# Tuning a nanobody against a Microcella DUF306 protein

An alanine in a strand of the target, the DUF306 domain-containing protein from Microcella, stood out at the binding site. Despite its tiny side chain, it met four consecutive residues of the starting nanobody's CDR3 loop, two through backbone hydrogen bonds.

Target sequence: MRALALLAPLALATLLGGCADSAGSIEPLQGSWTLANGSDADGAFIDPTRPVTLEVEGSEFSGNSPCNVYSGTIVARGGGIDLGEGIATTEQACADPEQQALEGRYYAALSDIERAERSSGELVLTGPGVELVFAAD

Starting nanobody: EVKLVESGGGLVQPGGSLRLSCAASGFSFSIFEMGWYRQTPGKQRDLVADIFHSGNTDYGDSVKGRFTISRDNTKNTVYLQMNSLKPEDTAVYYCARILILRPDSDYYWGQGTQVTVSS

A model of the two together, with the target as the first chain:
Amino acid sequence: MRALALLAPLALATLLGGCADSAGSIEPLQGSWTLANGSDADGAFIDPTRPVTLEVEGSEFSGNSPCNVYSGTIVARGGGIDLGEGIATTEQACADPEQQALEGRYYAALSDIERAERSSGELVLTGPGVELVFAAD
Amino acid sequence: EVKLVESGGGLVQPGGSLRLSCAASGFSFSIFEMGWYRQTPGKQRDLVADIFHSGNTDYGDSVKGRFTISRDNTKNTVYLQMNSLKPEDTAVYYCARILILRPDSDYYWGQGTQVTVSS
């Protein structure tokens, strides 16, 4: 009547097989951040009704979007990063249609991020047609 | 230290052209949004043009079609090509490293270069 706990061998060769993809790519993201600048193909992100935040510890991230709370896991990909696999959000409706649209654009931008760099104490995330600059808390 | 140095301003006749340059140092230039603003006495600084890391650009309504912003990441330089200049374009032009979701007091600004359009 008890489920057998399988001792799955997990941390196998992935740590060494991928080489410095995971650790080297995610170190710039560590910390607590507030969005200072952002853009996509539709232009700049303007006038969120509250600060948009990003907290990163190890491969886990979370934060406040314009209307909701979100979380997910950073995945290393060929010398870059991906934040778009499985972003979990709360599902509160934004009271303002413009904030709802801005929130959708923010999540889409996160899903398109491929690179992270630190510059002048700021975190810069980039991907095709998207740019997010975060200031340290 | 972040440093922005504008050049290329001057006196020009209406219909003329100027090219402004902004040399940047002290930060990772290629990954920041950069812009040009202008200010006339007694008025706030107005956005003239900006250019994102992606290469996307945006322009103030009064300069669209006449001005072109560009960047050369190998030279850490942002440019403003100004064509079909009008007397209304007379202002001090400032280069900026932009953080749109912050007040412009948090931007980094150059010292400015004067552009004067008059006969």

Numbering is sequential along each chain, not by an antibody scheme. All structures and binding effects here are computed predictions, not experimental findings. Each variant was compared with the parent sequence, meaning the best design up to that point.

## CDR1 and CDR3 against the target's strands

Consider binder Phe32 to Arg, which was predicted to worsen binding greatly. The phenylalanine had rested against target Ser119, whereas the variant could not be placed reliably on the target. Losing the ring's packing may have been too costly in this sequence background.

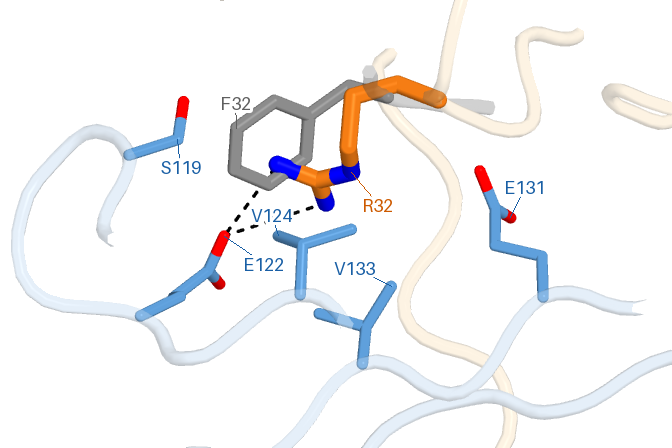
Phe32 to Arg, with the old side chain gray, the new one orange, and target Ser119, Glu122, Val124, Glu131 and Val133 blue. These views use one predicted model apiece and draw its polar contacts as dashes; the description keeps to bonds found in a majority of the models.

Swapped into the parent sequence, Leu101 to Arg severely impaired predicted binding. The leucine had nestled against target Leu35, Ala36 and Pro48 while pairing its backbone with Ala36. No dependable binding mode emerged for arginine, whose charge probably suited this nonpolar patch poorly.

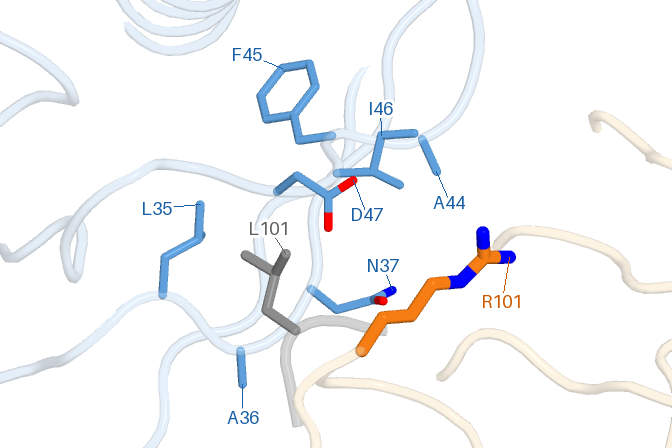
Leu101 to Arg, laid onto the parent's pose near target Leu35, Ala36 and Phe45.

The modelled outcome of Leu101 to Gly was a large loss of binding, again without a clear placement. Glycine can still make backbone hydrogen bonds, but it offers no side chain to the patch and may have loosened the loop.

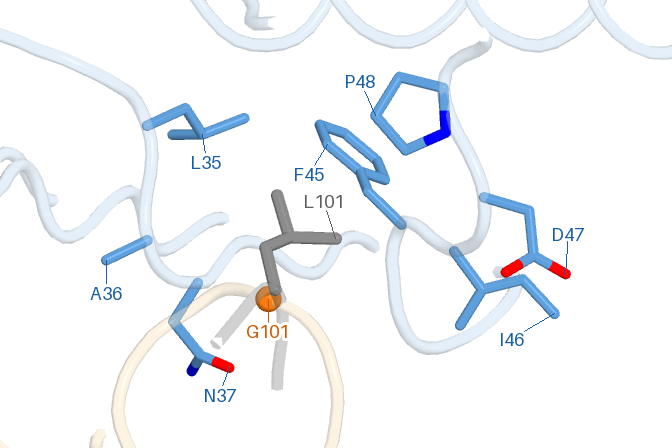
Leu101 to Gly, laid onto the parent's pose near target Leu35, Ala36 and Pro48.

Ser28 to Arg was predicted to be about indistinguishable from the parent sequence and was not kept. A backbone hydrogen bond to target Ser119 gave way to a salt bridge with target Glu117, apparently an even trade.

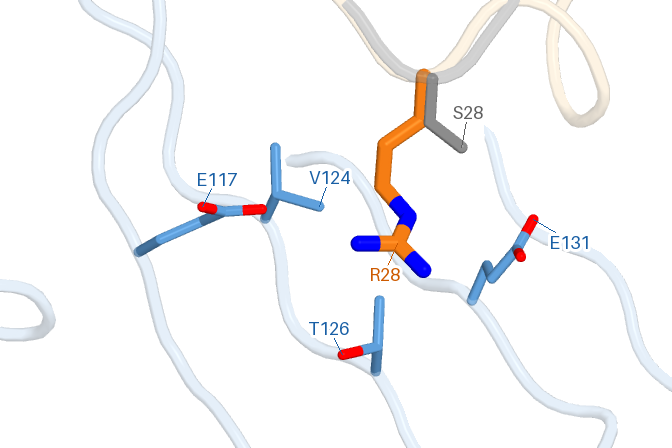
Ser28 to Arg near target Glu117 and Val124, with the parent laid onto the new pose.

With Ile31 to Lys, computed affinity was sharply diminished. Isoleucine had lain against target Glu117 and Val124, and the variant found no convincing orientation. Although lysine could in principle pair with the glutamate, compact hydrophobic packing seemed more valuable.

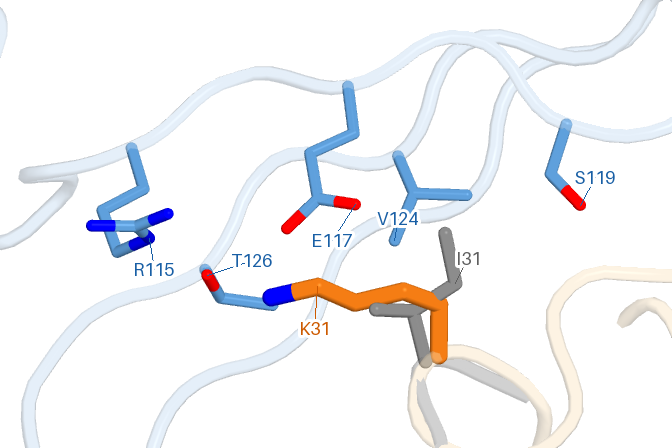
Ile31 to Lys, laid onto the parent's pose near target Arg115, Glu117 and Val124.

For the binder carrying Ile100 to Arg, predicted association was strongly favored, and this variant became the parent sequence. Both residues made backbone hydrogen bonds to target Ala36 and Asn37, but the packing shifted from Asn37 to Ala44 in a target loop. Elsewhere, binder Ser28 gained a hydrogen bond to target Glu117, and binder Ile98 a backbone hydrogen bond to target Asn37. The arginine formed no salt bridge, so its reach may have helped by seating the whole nanobody better.

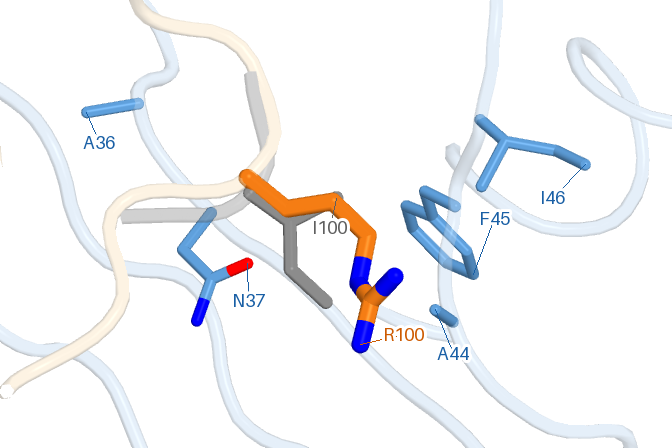
Ile100 to Arg beside target Ala36, Asn37 and Ala44.

## The CDR2 edge

Consider Ser54 to Asn, which left predicted binding about the same and was set aside. Serine had no steady partner, and asparagine only grazed target Asp40. Binder His53 gained a hydrogen bond to target Glu131 while binder Ile98 lost its bond to target Asn37. The position was probably too peripheral to matter much.

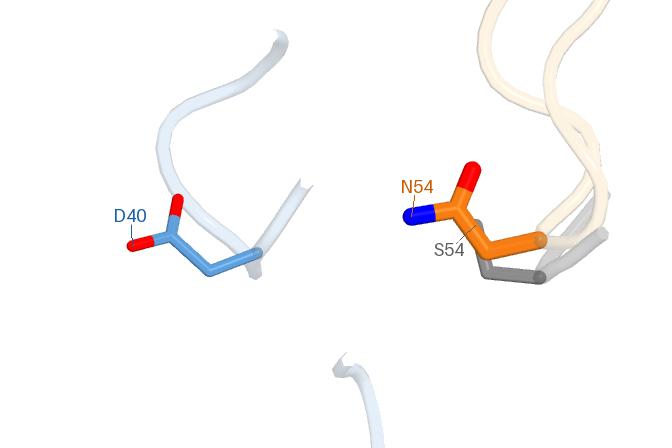
Ser54 to Asn beside target Asp40.

## CDR1 and the target's glutamates

Swapped into the parent sequence that now held Arg100, Phe32 to Arg boosted predicted binding and was carried forward. Phenylalanine had been touching target Ser119, Val124 and Val133. Arginine kept both valine contacts and added salt bridges to target Glu122 and Glu131, a fitting use of its hydrocarbon stem and charged tip. Binder Glu33 gained a backbone hydrogen bond to target Glu131, and binder His53 met target Thr126, although binder Ser28, Arg97 and Ile98 each lost a hydrogen bond.

The same replacement had fared badly earlier, when only position 100 differed. Arg100 may have steadied the complex enough for the salt bridges to form, which illustrates why a replacement can be worth retesting in a new background.

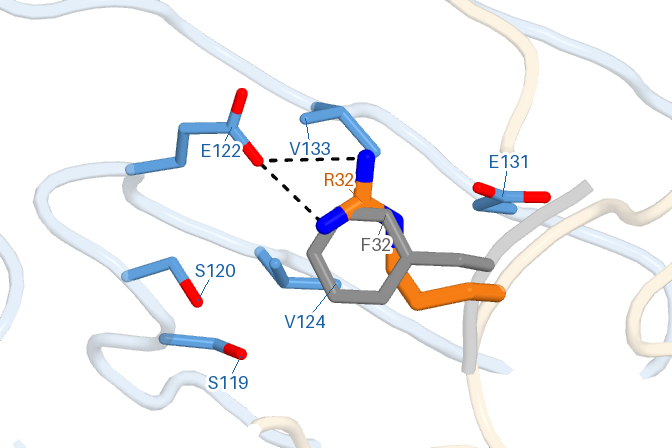
Phe32 to Arg among target Glu122, Val124, Glu131 and Val133.

The outcome of Arg32 to Ser was a large predicted loss of binding. Serine merely brushed target Glu131, giving up both salt bridges and the valine packing, and binder Glu33 lost its backbone bond to that glutamate. The side chain was probably too short, as well as uncharged.

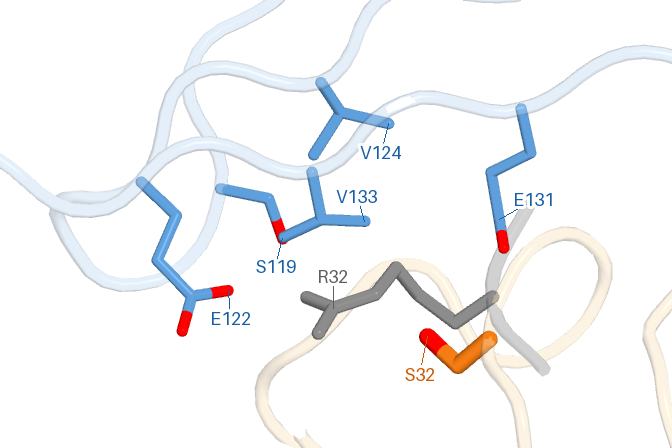
Arg32 to Ser near target Glu122, Val124, Glu131 and Val133.

Ile31 to Arg was predicted to bind far more loosely than the parent sequence. Isoleucine had contacted target Glu117, Val124 and Thr126. Arginine made a salt bridge to Glu117 and a hydrogen bond to Thr126, but left Val124 and approached the positive charge of target Arg115. As lysine had suggested, new polar opportunities seemed not to repay lost hydrophobic packing and possible repulsion.

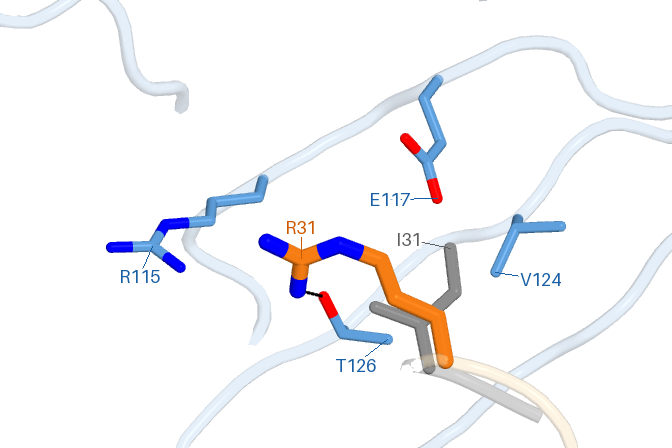
Ile31 to Arg beside target Arg115, Glu117, Val124 and Thr126.

## The nonpolar patch and the acidic pair

With Leu101 to Tyr, predicted affinity was diminished. Tyrosine preserved leucine's contacts, reached target Asn37 and Asp47, and hydrogen-bonded to the backbone of target Phe45. Binder His53, Asn56 and Arg97 also gained hydrogen bonds, so the contacts did not explain the decline.

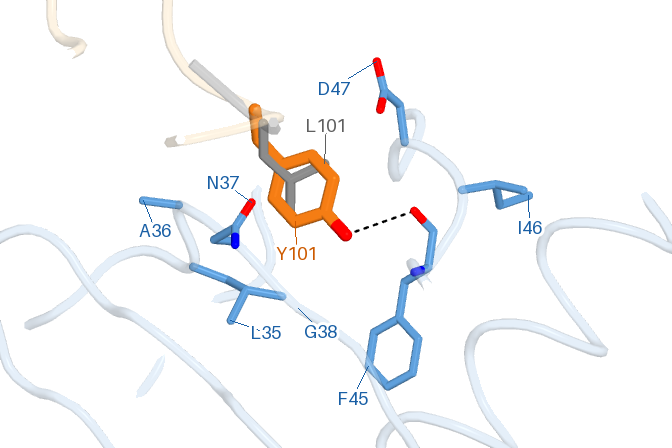
Leu101 to Tyr among target Leu35, Ala36, Asn37, Phe45 and Asp47.

For the binder carrying Leu101 to Ile, modelled association was strongly disfavored. Leucine's fit against target Leu35, Ala36 and Pro48 gave way to an uncertain placement. Because the two residues match in size and are both hydrophobic, shape was the likely cause: isoleucine branches next to the backbone, where it could disturb the pairing with Ala36.

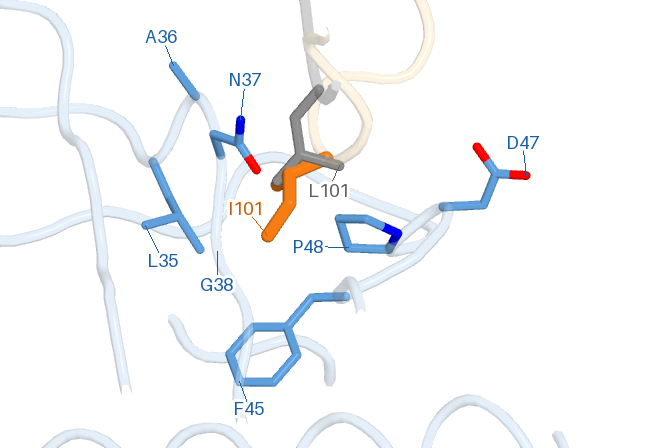
Leu101 to Ile near target Leu35, Ala36 and Pro48.

Consider Arg32 to Lys, which greatly worsened predicted binding. Lysine kept the positive charge but lost the salt bridges and valine contacts, making only a backbone hydrogen bond to target Glu131. Arginine's longer reach and broad guanidinium group were probably needed to span target Glu122 and Glu131.

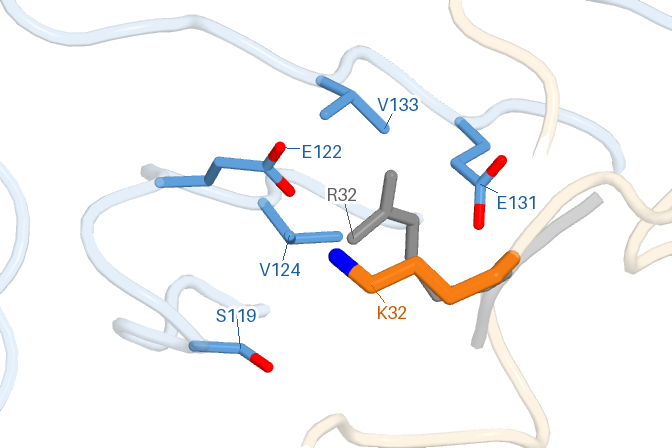
Arg32 to Lys near target Glu122, Val124, Glu131 and Val133.

Swapped into the parent sequence, Leu101 to Phe did not appreciably alter predicted binding, so leucine stayed. The ring retained leucine's contacts and added target Asn37, Phe45, Ile46 and Asp47 without a net benefit. The patch evidently had room for a ring, which suggested that tyrosine's penalty came from its hydroxyl.

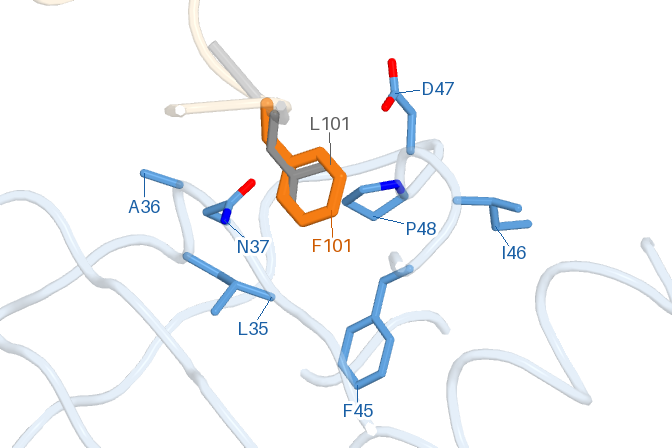
Leu101 to Phe among target Leu35, Ala36, Phe45, Ile46 and Pro48.

## Hydrogen bonds along CDR1

The computed outcome of Glu33 to Asn was a large loss of binding. The binder's glutamate had hydrogen-bonded to target Asn37 and made a backbone bond with target Glu131, despite lying near that residue's like charge. Asparagine removed the charge, yet no trustworthy complex resulted. The shorter, neutral side chain may have failed to hold Asn37.

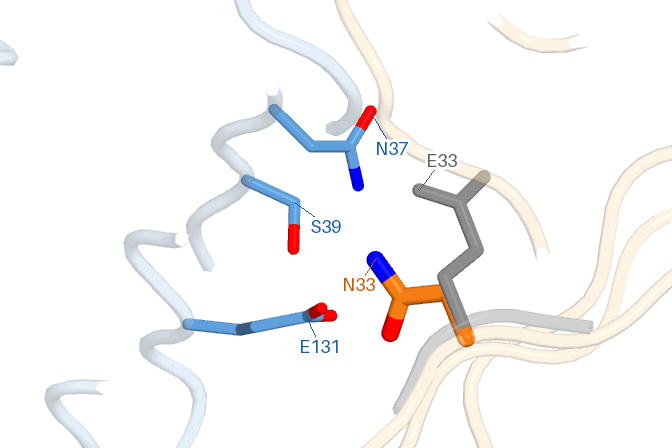
Glu33 to Asn, laid onto the parent's pose near target Asn37, Ser39 and Glu131.

Arg32 to Tyr was expected to bind much more loosely than the parent sequence. Tyrosine hydrogen-bonded to target Ser119 and Glu122 and leaned on Ser119 and Val133, but both salt bridges and the Val124 contact disappeared. Neutral hydrogen bonds, including those regained elsewhere, apparently could not replace the charge pairing.

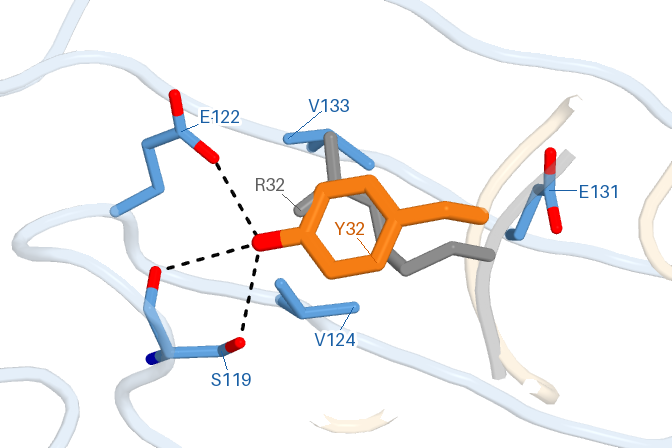
Arg32 to Tyr near target Ser119, Glu122, Glu131 and Val133.

With Ser28 to Pro, predicted affinity fell below that of the parent sequence. Proline sat against target Ser119 but lost serine's hydrogen bond to target Glu117, and binder Ile31 also lost touch with that glutamate. Serine and arginine had both engaged Glu117, so proline's lack of a hydrogen-bond donor was a plausible cause.

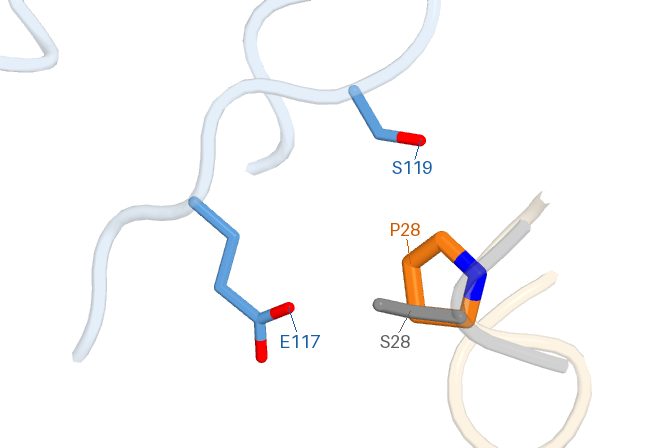
Ser28 to Pro beside target Glu117 and Ser119.

## The whole interface

The best design combined Ile100 to Arg with Phe32 to Arg. It was predicted to bind far better than the starting nanobody, with a confidently modelled interface.

Final nanobody: EVKLVESGGGLVQPGGSLRLSCAASGFSFSIREMGWYRQTPGKQRDLVADIFHSGNTDYGDSVKGRFTISRDNTKNTVYLQMNSLKPEDTAVYYCARILRLRPDSDYYWGQGTQVTVSS

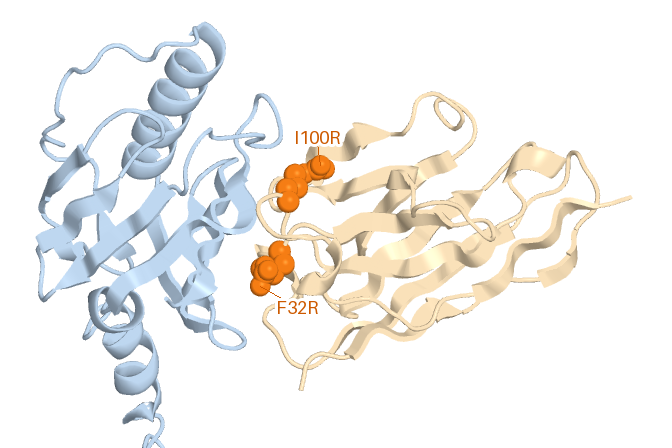
The final complex, with the target pale blue, the binder pale orange, and binder Arg32 and Arg100 as orange spheres.

In CDR3, the predictions favored a binder whose positions 100 and 101 paired their backbone with target Ala36. Position 100 did better with arginine, which reached target Ala44. Position 101 needed leucine or phenylalanine against target Leu35 and Pro48, while arginine, glycine, isoleucine and tyrosine were all disfavored.

In CDR1, once Arg100 was present, the predictions favored arginine at 32, bridging target Glu122 and Glu131 while lying across Val124 and Val133. Around it they preferred hydrophobic isoleucine at 31 against target Val124, glutamate at 33 for target Asn37, and a hydrogen-bond donor at 28 for target Glu117. The replacements to avoid were proline at 28, a positive charge at 31, serine, tyrosine or even lysine at 32, and asparagine at 33.